The target was a Fic family protein from unclassified Methanoculleus.

Target sequence: QVTEQVTEQVTEQVTEQVTEQVTEQVTEQVTEQVTEQVTEQVRRLLICLKEKPSGARDAMQCLGLSHRPTFLYDYLKPAIQAGFVQMTQPDSPKSPTQKYRLTEMGKRRLERVE

Starting antibody Fv, numbered sequentially along each chain: VH: QVQLQESGPGLVKPSETLSLTCTVSGFSVSYGAWHWVRQAPGKGLEWLGVIDPAGGTYYNTPFTSRLTISVDTSKNQFSLKLSSVTAADTAVYYCARFGDFGLGHWGQGTLVTVSS VL: EIVLTQSPDFQSVTPKEKVTITCRASQSVSSYLHWYQQKPDQSPKLLIKHASTLASGIPSRFSGSGSGTDFTLTINSLEAEDAATYYCQQNANNPSTFGQGTKLEIK

Predicted structure:
């Protein structure tokens, strides 16, 4: 009775540890792949914002982009969603003087990626 | 290391289409802004056009009816087609990547001669 | 279209001297102006980006200044290897344009 109960608890603990370990490794690997792809476009934007906040035109000219939707959806939105970039005027998102700056997370991400 | 290499025929007949490919290594074409620039013998640099990652293009005014720039992500390449060429299109053609301001990476260039 | 006019077209220069090349835009390009060096039979090489920022790997004897319509590339203490043609480029407006070039030779 005690031997059976101990065997069941050990089996359950080992199963949980193996499941958690495999899940953690797969999640980490998938996260790194997605981060690397988003990181390259986002990384280039972070570099453009490194010295000072910049408006959309300045950032696009830094990146050499001609197409505003490409900048907004492939660079800016992902960088904001990842927490690396923020608006300087968040209460006026469509302001003609809107600028974008690195968050502290964005600054640290840029320092880590070479 | 990002590297760009132009390839294509060095001789094209008048009225035909000049077709060049730039092969990119060390960087995905999906993430950059890709330019074509040419230089006629003994002359200065002439900007031809750009393609953005989502396929948006802008062509220099004299070329809007003749120029097509495209991307092939499966081969990590971008290409130039210039139709109805004349001797005035004889030049060294460069592919280049726009970086953090400026064209930071260039191919070595390929001479295309338009002659009968 | 924005026309970039460089001056001079050609200059013969003694080593160790200071060289100044100008680029004037037909309308304001803000700071979206870049400088390139091209040696014979070579691809252009980015020297100065965004008017005044030195590109990676470029010697500190090169510098850029200006904004709006008037820009200057300066070579402090010219080296023999600096013999080349220099171009400015704007990407403030499409189409992007280059200046006509400035050729530097060593005396």
């Amino acid at each position: 009775q005690v031997t059976e109960q101990v065997t069941e608890q050990v089996t359950e603990q080992v199963t949980e540890q193996v499941t958690e370990q495999v899940t953690e490794q797969v999640t980490e690997q998938v996260t790194e792949q997605v981060t690397e792809q988003v990181t390259e476009q986002v990384r280039r934007l972070l570099i453009c914002l490194k010295e000072k906040p910049s408006g959309a035109r300045d950032a696009m000219q830094c990146l050499g982009l001609s197409h505003r939707p490409t900048f907004l959806y492939d660079y800016l939105k992902p960088a904001i969603q990842a927490g690396f970039v923020q608006m300087t005027q968040p209460d006026s998102p469509k302001s003609p003087t809107q600028k974008y700056r690195l968050t502290e997370m964005g600054k640290r991400r840029l320092e880590r990626v070479e | 290391q990002v590297q760009l290499q132009e390839s294509g025929p060095g001789l094209v007949k008048p009225s035909e289409t000049l077709s060049l490919t730039c092969t990119v290594s060390g960087f995905s074409v999906s993430y950059g802004a890709w330019h074509w620039v040419r230089q006629a013998p003994g002359k200065g640099l002439e900007w031809l056009g750009v393609i953005d990652p989502a396929g948006g293009t802008y062509y220099n005014t004299p070329f809007t009816s003749r120029l097509t720039i495209s991307v092939d992500t499966s081969k990590n390449q971008f290409s130039l087609k210039l139709s109805s060429v004349t001797a005035a299109d004889t030049a060294v053609y460069y592919c280049a990547r726009f970086g953090d301001f400026g064209l930071g990476h260039w191919g070595q260039g390929t001479l295309v001669t338009v002659s009968s | 279209e924005i026309v970039l006019t460089q001056s001079p077209d050609f200059q013969s220069v003694t080593p160790k001297e200071k060289v100044t090349i100008t680029c004037r835009a037909s309308q304001s390009v803000s700071s979206y102006l870049h400088w390139y060096q091209q040696k014979p039979d070579q691809s252009p090489k980015l020297l100065i980006k965004h008017a005044s920022t030195l590109a990676s790997g470029i010697p500190s004897r090169f510098s850029g200044s200006g904004s709006g319509t008037d820009f200057t590339l300066t070579i402090n203490s010219l080296e023999a290897e600096d013999a080349a043609t220099y171009y400015c480029q704007q990407n403030a407006n499409n189409p992007s344009t280059f200046g006509q070039g400035t050729k530097l030779e060593i005396k």

Every structure and outcome here was computed, and none was measured.

The first mutant combined heavy-chain Asp52Leu + Phe98Tyr + light-chain Asn94His. Asp52 had rested on target Leu65 and hydrogen-bonded to the backbone of Ser66 and His67. Phe98 had covered target Leu63 and Gly64 while its backbone bonded to Arg44, and Asn94 had grazed target Ser66. The calculation disfavored the combination and gave no reliable binding geometry. A leucine side chain cannot accept hydrogen bonds, which may have contributed.

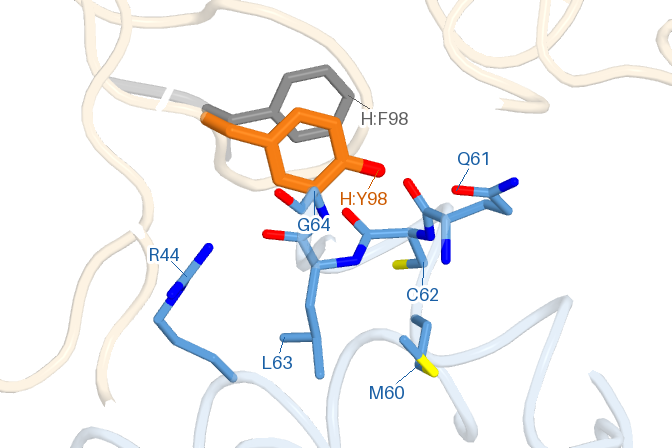
Heavy-chain Phe98Tyr, with the old side chain gray, the new one orange, and target Arg44 and Met60 through Gly64 blue. Dashes in these pictures mark polar contacts in a single prediction; the text goes by what most predictions agree on, which may be fewer bonds.

Light-chain Tyr32Pro replaced a ring that lay against target Asp58 and Gln61 and hydrogen-bonded to Asp58. It was disfavored relative to the starting design, which remained the baseline. The new contacts were uncertain, but proline offers neither a broad face nor a hydroxyl, and it may also have strained the loop.

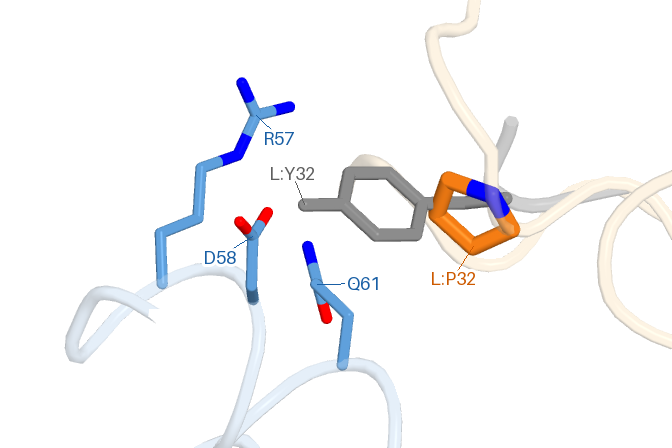
Light-chain Tyr32Pro beside target Arg57, Asp58 and Gln61.

Heavy-chain Phe101Tyr added a hydroxyl to a CDR-H3 residue that contacted target Gln61 and Cys62 and shared a backbone hydrogen bond with Cys62. The calculation disfavored it. No dependable complex emerged, though the site may have lacked room or a partner for a polar tip on the ring.

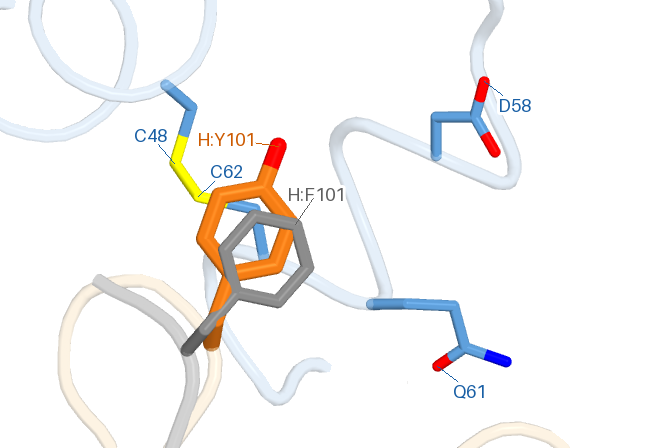
Heavy-chain Phe101Tyr with target Cys48, Asp58, Gln61 and Cys62.

Heavy-chain Phe98Trp + Asp100Lys + Phe101Ile altered more of that loop, where the old residues had met target Arg44, Ile47 and Gln61 through Gly64. This mutant was disfavored and could not be placed with confidence. Lysine may have been repelled by nearby target arginines, or the reshaped hydrophobic side chains may have fitted poorly.

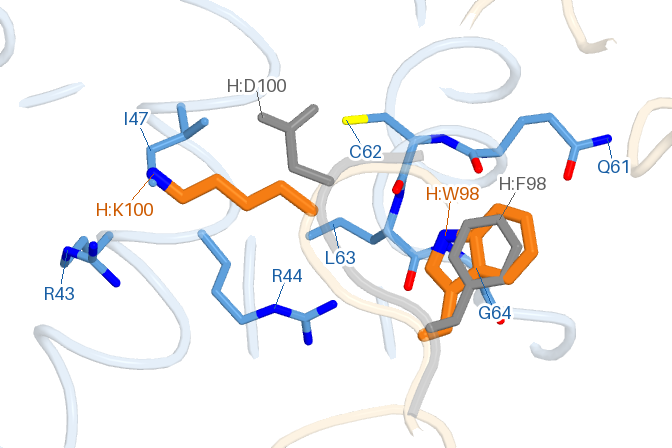
Heavy-chain Phe98Trp + Asp100Lys near target Arg43, Arg44, Ile47 and Gln61 through Gly64.

Light-chain Asn91Gln lengthened a residue that held target Gln61 through reciprocal hydrogen bonds between side chain and backbone. The baseline was favored over it. Although the new geometry was unresolved, an extra methylene could have pushed the amide out of register.

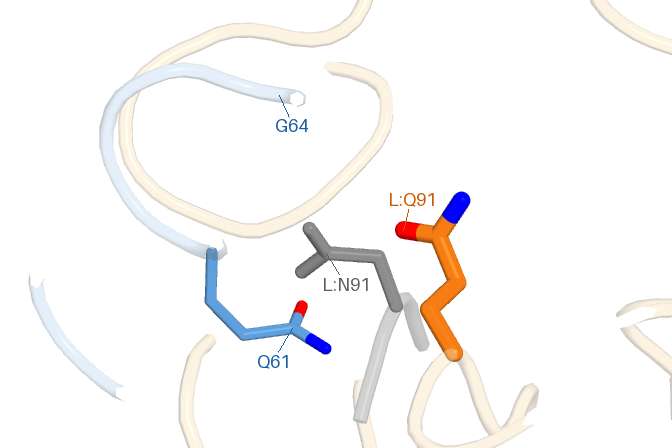
Light-chain Asn91Gln next to target Gln61 and Gly64.

Light-chain Tyr32Glu put an acid in place of the ring on target Asp58 and Gln61. The calculation disfavored the mutation, leaving its contacts undefined. Repulsion from target Asp58 was plausible, but loss of tyrosine's packing and hydrogen bond would account for both this result and the proline one.

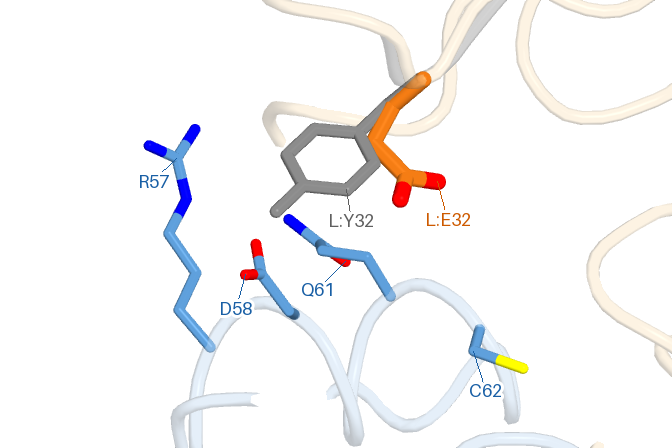
Light-chain Tyr32Glu with target Arg57, Asp58, Gln61 and Cys62.

Next came heavy-chain Tyr31Phe + Asp52Leu + light-chain Ser31Asn. Tyr31 had leaned on target Glu40 and Gln41, its backbone bonding to Arg44 and Tyr75. Asp52 had held the target loop at Leu65 through His67, while Ser31 had no lasting partner. The set was disfavored, with no trustworthy structure. As in the first mutant, losing the aspartate's hydrogen bonds was a possible cause.

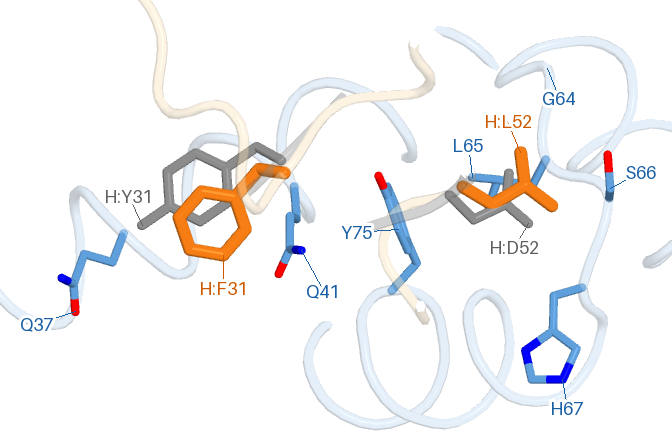
Heavy-chain Tyr31Phe + Asp52Leu among target Gln37, Gln41, Gly64 through His67 and Tyr75.

Heavy-chain Asp52Glu + Phe101Ile + light-chain Tyr32Phe changed the partners of that same target loop and of helix residues Asp58, Gln61 and Cys62. The calculation disfavored the mutant and did not settle on a binding mode. Each mutation kept charge or hydrophobicity but changed reach, shape or a hydroxyl, suggesting that such details mattered in at least one place.

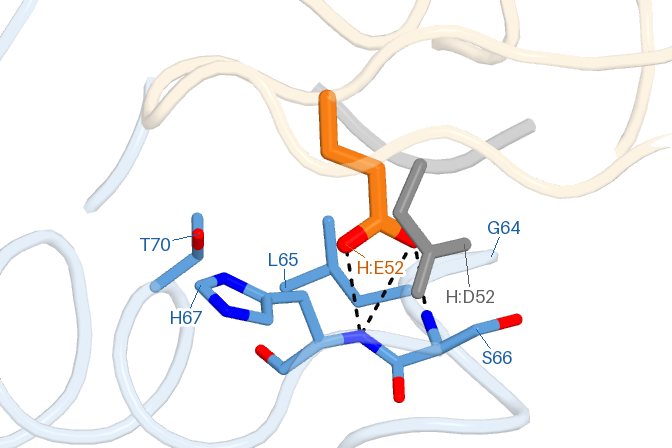
Heavy-chain Asp52Glu beside target Gly64 through His67 and Thr70.

In heavy-chain Ser28Pro + Ser30Lys + Phe98Tyr, Ser28 had lacked a steady contact, Ser30 had brushed target Gln41, and Phe98 had engaged target Arg44, Leu63 and Gly64. The calculation strongly favored this mutant, and it became the baseline. Pro28 and Lys30 made no persistent contacts, Tyr98 lay on target Gly64, and heavy-chain Asp100 gained a backbone-to-backbone hydrogen bond with target Cys62. The backbone bonds from heavy-chain positions 31 and 98 disappeared, as did the contact of heavy-chain Phe27 with target Glu40. Proline may have stiffened CDR-H1 while CDR-H3 resettled, but no single mutation could be credited, and Phe98Tyr had also appeared in a disfavored set.

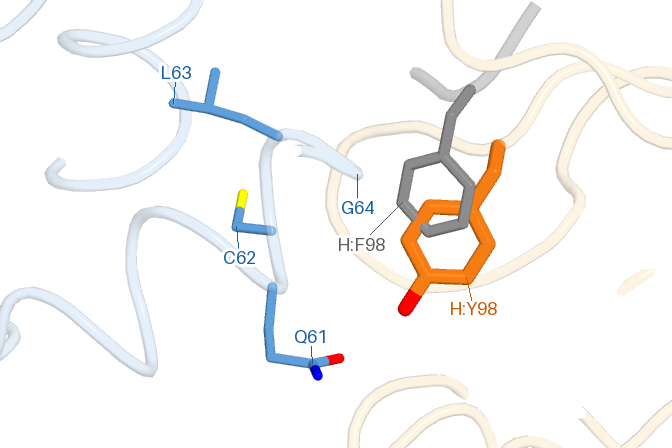
Heavy-chain Phe98Tyr against target Gln61 through Gly64.

On this baseline, heavy-chain Tyr31Asn + Ala54Leu + Tyr98Gly replaced residues touching target Glu40 and Gln41, Thr70, and Gly64, respectively. It was strongly disfavored. The interface could not be modelled reliably, but removing two rings probably cost packing surface, and leucine may have crowded target Thr70.

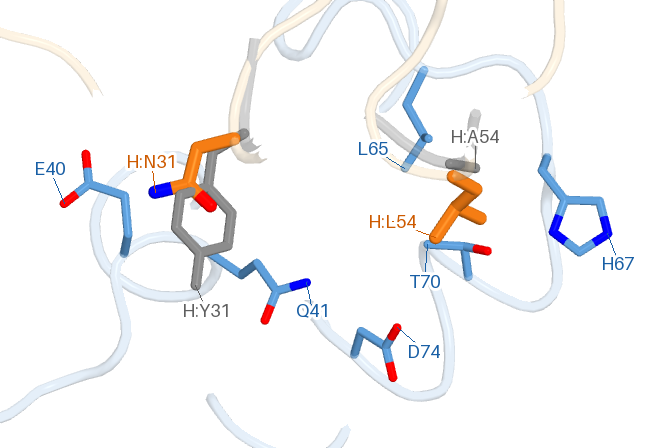
Heavy-chain Tyr31Asn + Ala54Leu with target Glu40, Gln41, Leu65, His67, Thr70 and Asp74.

Light-chain Asn94Asp introduced a negative charge at a position with no stable target contact in the baseline. The calculation disfavored it by a wide margin and found no convincing arrangement. The contacts did not explain this, although an effect on electrostatics or CDR-L3 shape was possible.

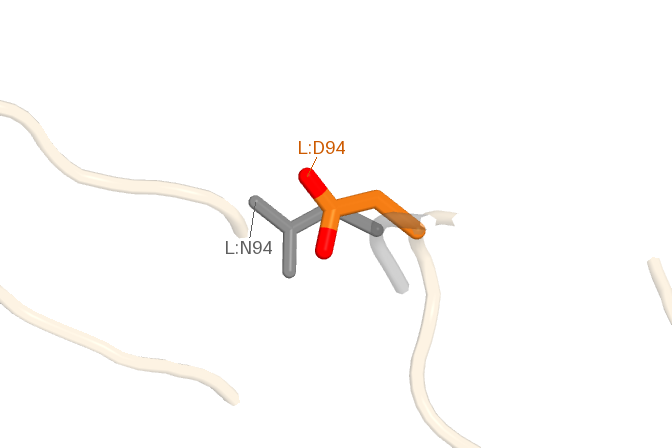
Light-chain Asn94Asp, with no target residue near enough to draw.

Heavy-chain Ala54Leu + Tyr98Phe + light-chain Ala92Ser changed the residues on target Thr70 and Gly64, along with one that skimmed target Arg57 and Gln61. The mutant was heavily disfavored, and its placement was uncertain. Added bulk at position 54 or the missing hydroxyl at 98 could have been responsible, though the serine could not be excluded.

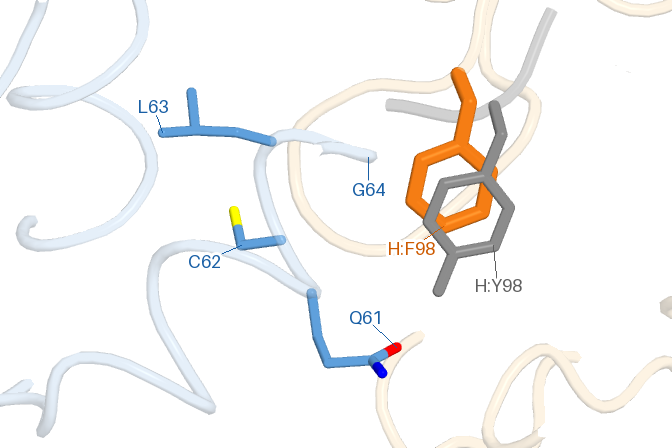
Heavy-chain Tyr98Phe alongside target Gln61 through Gly64.

With heavy-chain Arg97Ser + Tyr98Arg + Asp100Gly, the binder lost an arginine close to the like-charged target Arg44, the ring on target Gly64, and an aspartate nestled against target Cys62. The calculation strongly disfavored the change, yielding no clear contacts. Any relief of repulsion may have been outweighed by the new arginine next door and a more flexible loop.

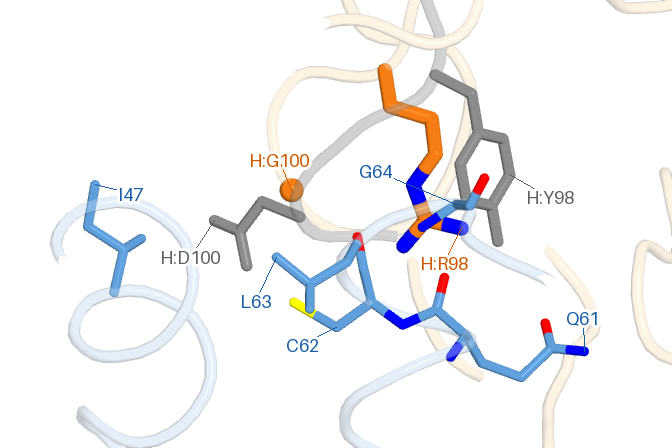
Heavy-chain Tyr98Arg + Asp100Gly near target Ile47 and Gln61 through Gly64.

Heavy-chain Phe27Tyr + Tyr31Asp + Pro53Arg altered residues lying against target Arg44, Glu40 and Gln41, and Leu65, respectively. The baseline was favored by a large margin. Without a dependable model the reasons were tentative: aspartate could have repelled target Glu40, and arginine seemed a poor replacement for a compact hydrophobic contact.

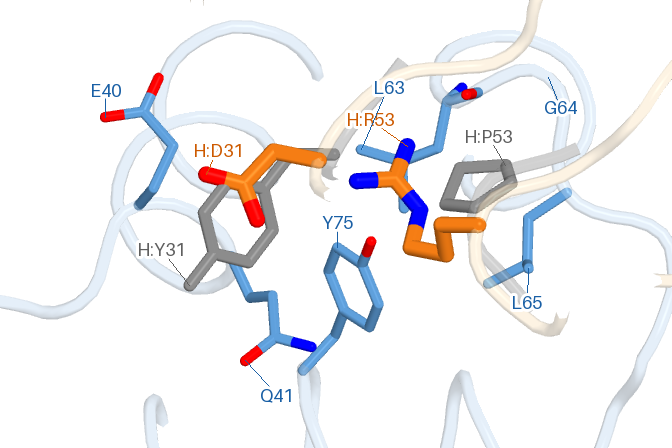
Heavy-chain Tyr31Asp + Pro53Arg with target Glu40, Gln41, Leu63 through Leu65 and Tyr75.

Light-chain Pro95Ile exchanged a CDR-L3 residue that made no consistent contact with the target. It was favored by the calculation and joined the baseline. Ile95 also had no steady partner, but target Gln61 gained hydrogen bonds with the light-chain Asn91 side chain and Ala92 backbone. Heavy-chain Tyr58 settled against target Ser66, while heavy-chain Asp52 lost its bond to that serine's side chain. The benefit therefore seemed indirect, perhaps because releasing proline's backbone constraint let neighboring residues align better.

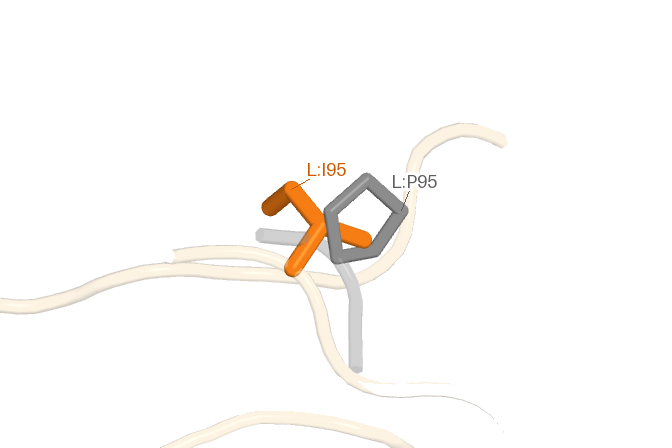
Light-chain Pro95Ile, with no target residue within drawing distance.

Heavy-chain Tyr31Phe + Ala54Leu + light-chain Ala92Tyr involved the packing on target Glu40, Gln41 and Thr70 and the backbone bond to target Gln61. It was strongly disfavored against the updated baseline, and no secure geometry was found. Large side chains may not have fitted where the two alanines had been.

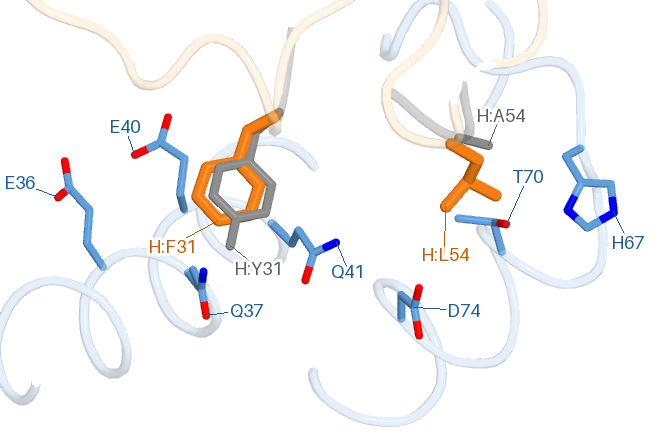
Heavy-chain Tyr31Phe + Ala54Leu among target residues including Glu40, Gln41, His67 and Thr70.

In heavy-chain Phe27His + Pro53Ser + Asp100Gln, the old residues had rested on target Arg44, Leu65, and Ile47 and Cys62, respectively. The calculation heavily disfavored the mutant. His27 now hydrogen-bonded to target Glu40 and Ser53 to target Tyr75, while Gln100 kept the aspartate's packing and backbone bond to target Cys62. Polar groups must shed water to pair up, so the new bonds may not have repaid the lost packing. Removing the charge at position 100 could also have mattered.

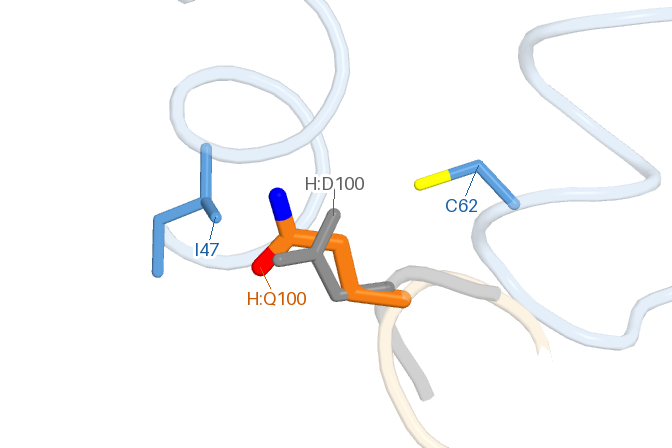
Heavy-chain Asp100Gln beside target Ile47 and Cys62.

Heavy-chain Ala54Leu + Tyr98Phe + light-chain Asn93Gly followed. Ala54 had touched target Thr70, and Asn93 had no regular partner. Tyr98 by now covered target Leu63 and Gly64 and hydrogen-bonded to the Gln61 backbone. The mutant was strongly disfavored, with its contacts unresolved. Phenylalanine could not make that hydroxyl bond, a plausible cost, but Ala54Leu was also suspect because every set containing it had been disfavored.

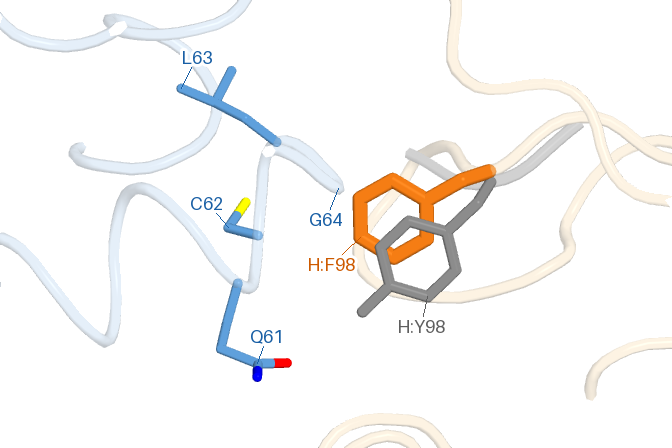
Heavy-chain Tyr98Phe with target Gln61 through Gly64.

The best design overall carried heavy-chain Ser28Pro + Ser30Lys + Phe98Tyr + light-chain Pro95Ile. The calculation strongly favored it over the start and modelled its interface with confidence.

Final sequence: VH: QVQLQESGPGLVKPSETLSLTCTVSGFPVKYGAWHWVRQAPGKGLEWLGVIDPAGGTYYNTPFTSRLTISVDTSKNQFSLKLSSVTAADTAVYYCARYGDFGLGHWGQGTLVTVSS VL: EIVLTQSPDFQSVTPKEKVTITCRASQSVSSYLHWYQQKPDQSPKLLIKHASTLASGIPSRFSGSGSGTDFTLTINSLEAEDAATYYCQQNANNISTFGQGTKLEIK

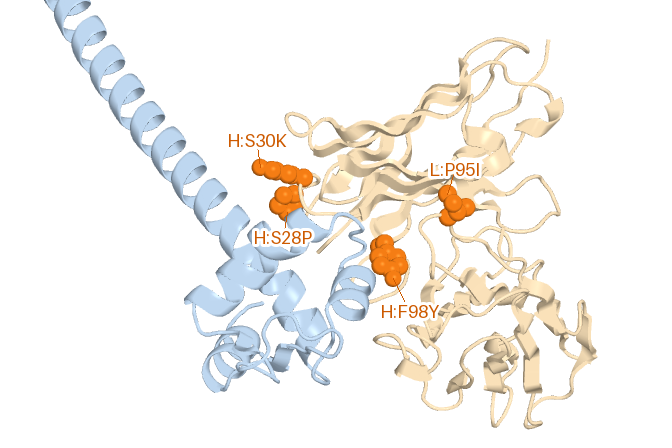
The whole final complex, with the target pale blue, the binder pale orange and the side chains that differed from the start as orange spheres.

The predictions favored a binder that gripped target Asp58 through Gly64 with aromatic rings and closely fitted hydrogen bonds. Light-chain Tyr32 and heavy-chain Tyr98 supplied both a ring and a hydroxyl, while heavy-chain position 101 preferred phenylalanine to tyrosine. The short amide of light-chain Asn91 and the backbone of Ala92 held target Gln61, and heavy-chain Asp100 paired its backbone with target Cys62.

On either side, the favored design kept heavy-chain aromatics Phe27 and Tyr31 on the target helix bearing Glu40, Gln41 and Arg44, and compact heavy-chain Asp52, Pro53 and Ala54 against target Ser66, Leu65 and Thr70. These preferences were less certain because those positions only changed in combinations. Residues without steady contacts mattered too: light-chain position 95 favored isoleucine over proline, and aspartate was disfavored at light-chain Asn94, which bonded to target Ser66 in the final model. For predicted binding, the changes to avoid were stripping interface rings, enlarging the small contact residues, and trading snug packing for polar or charged groups.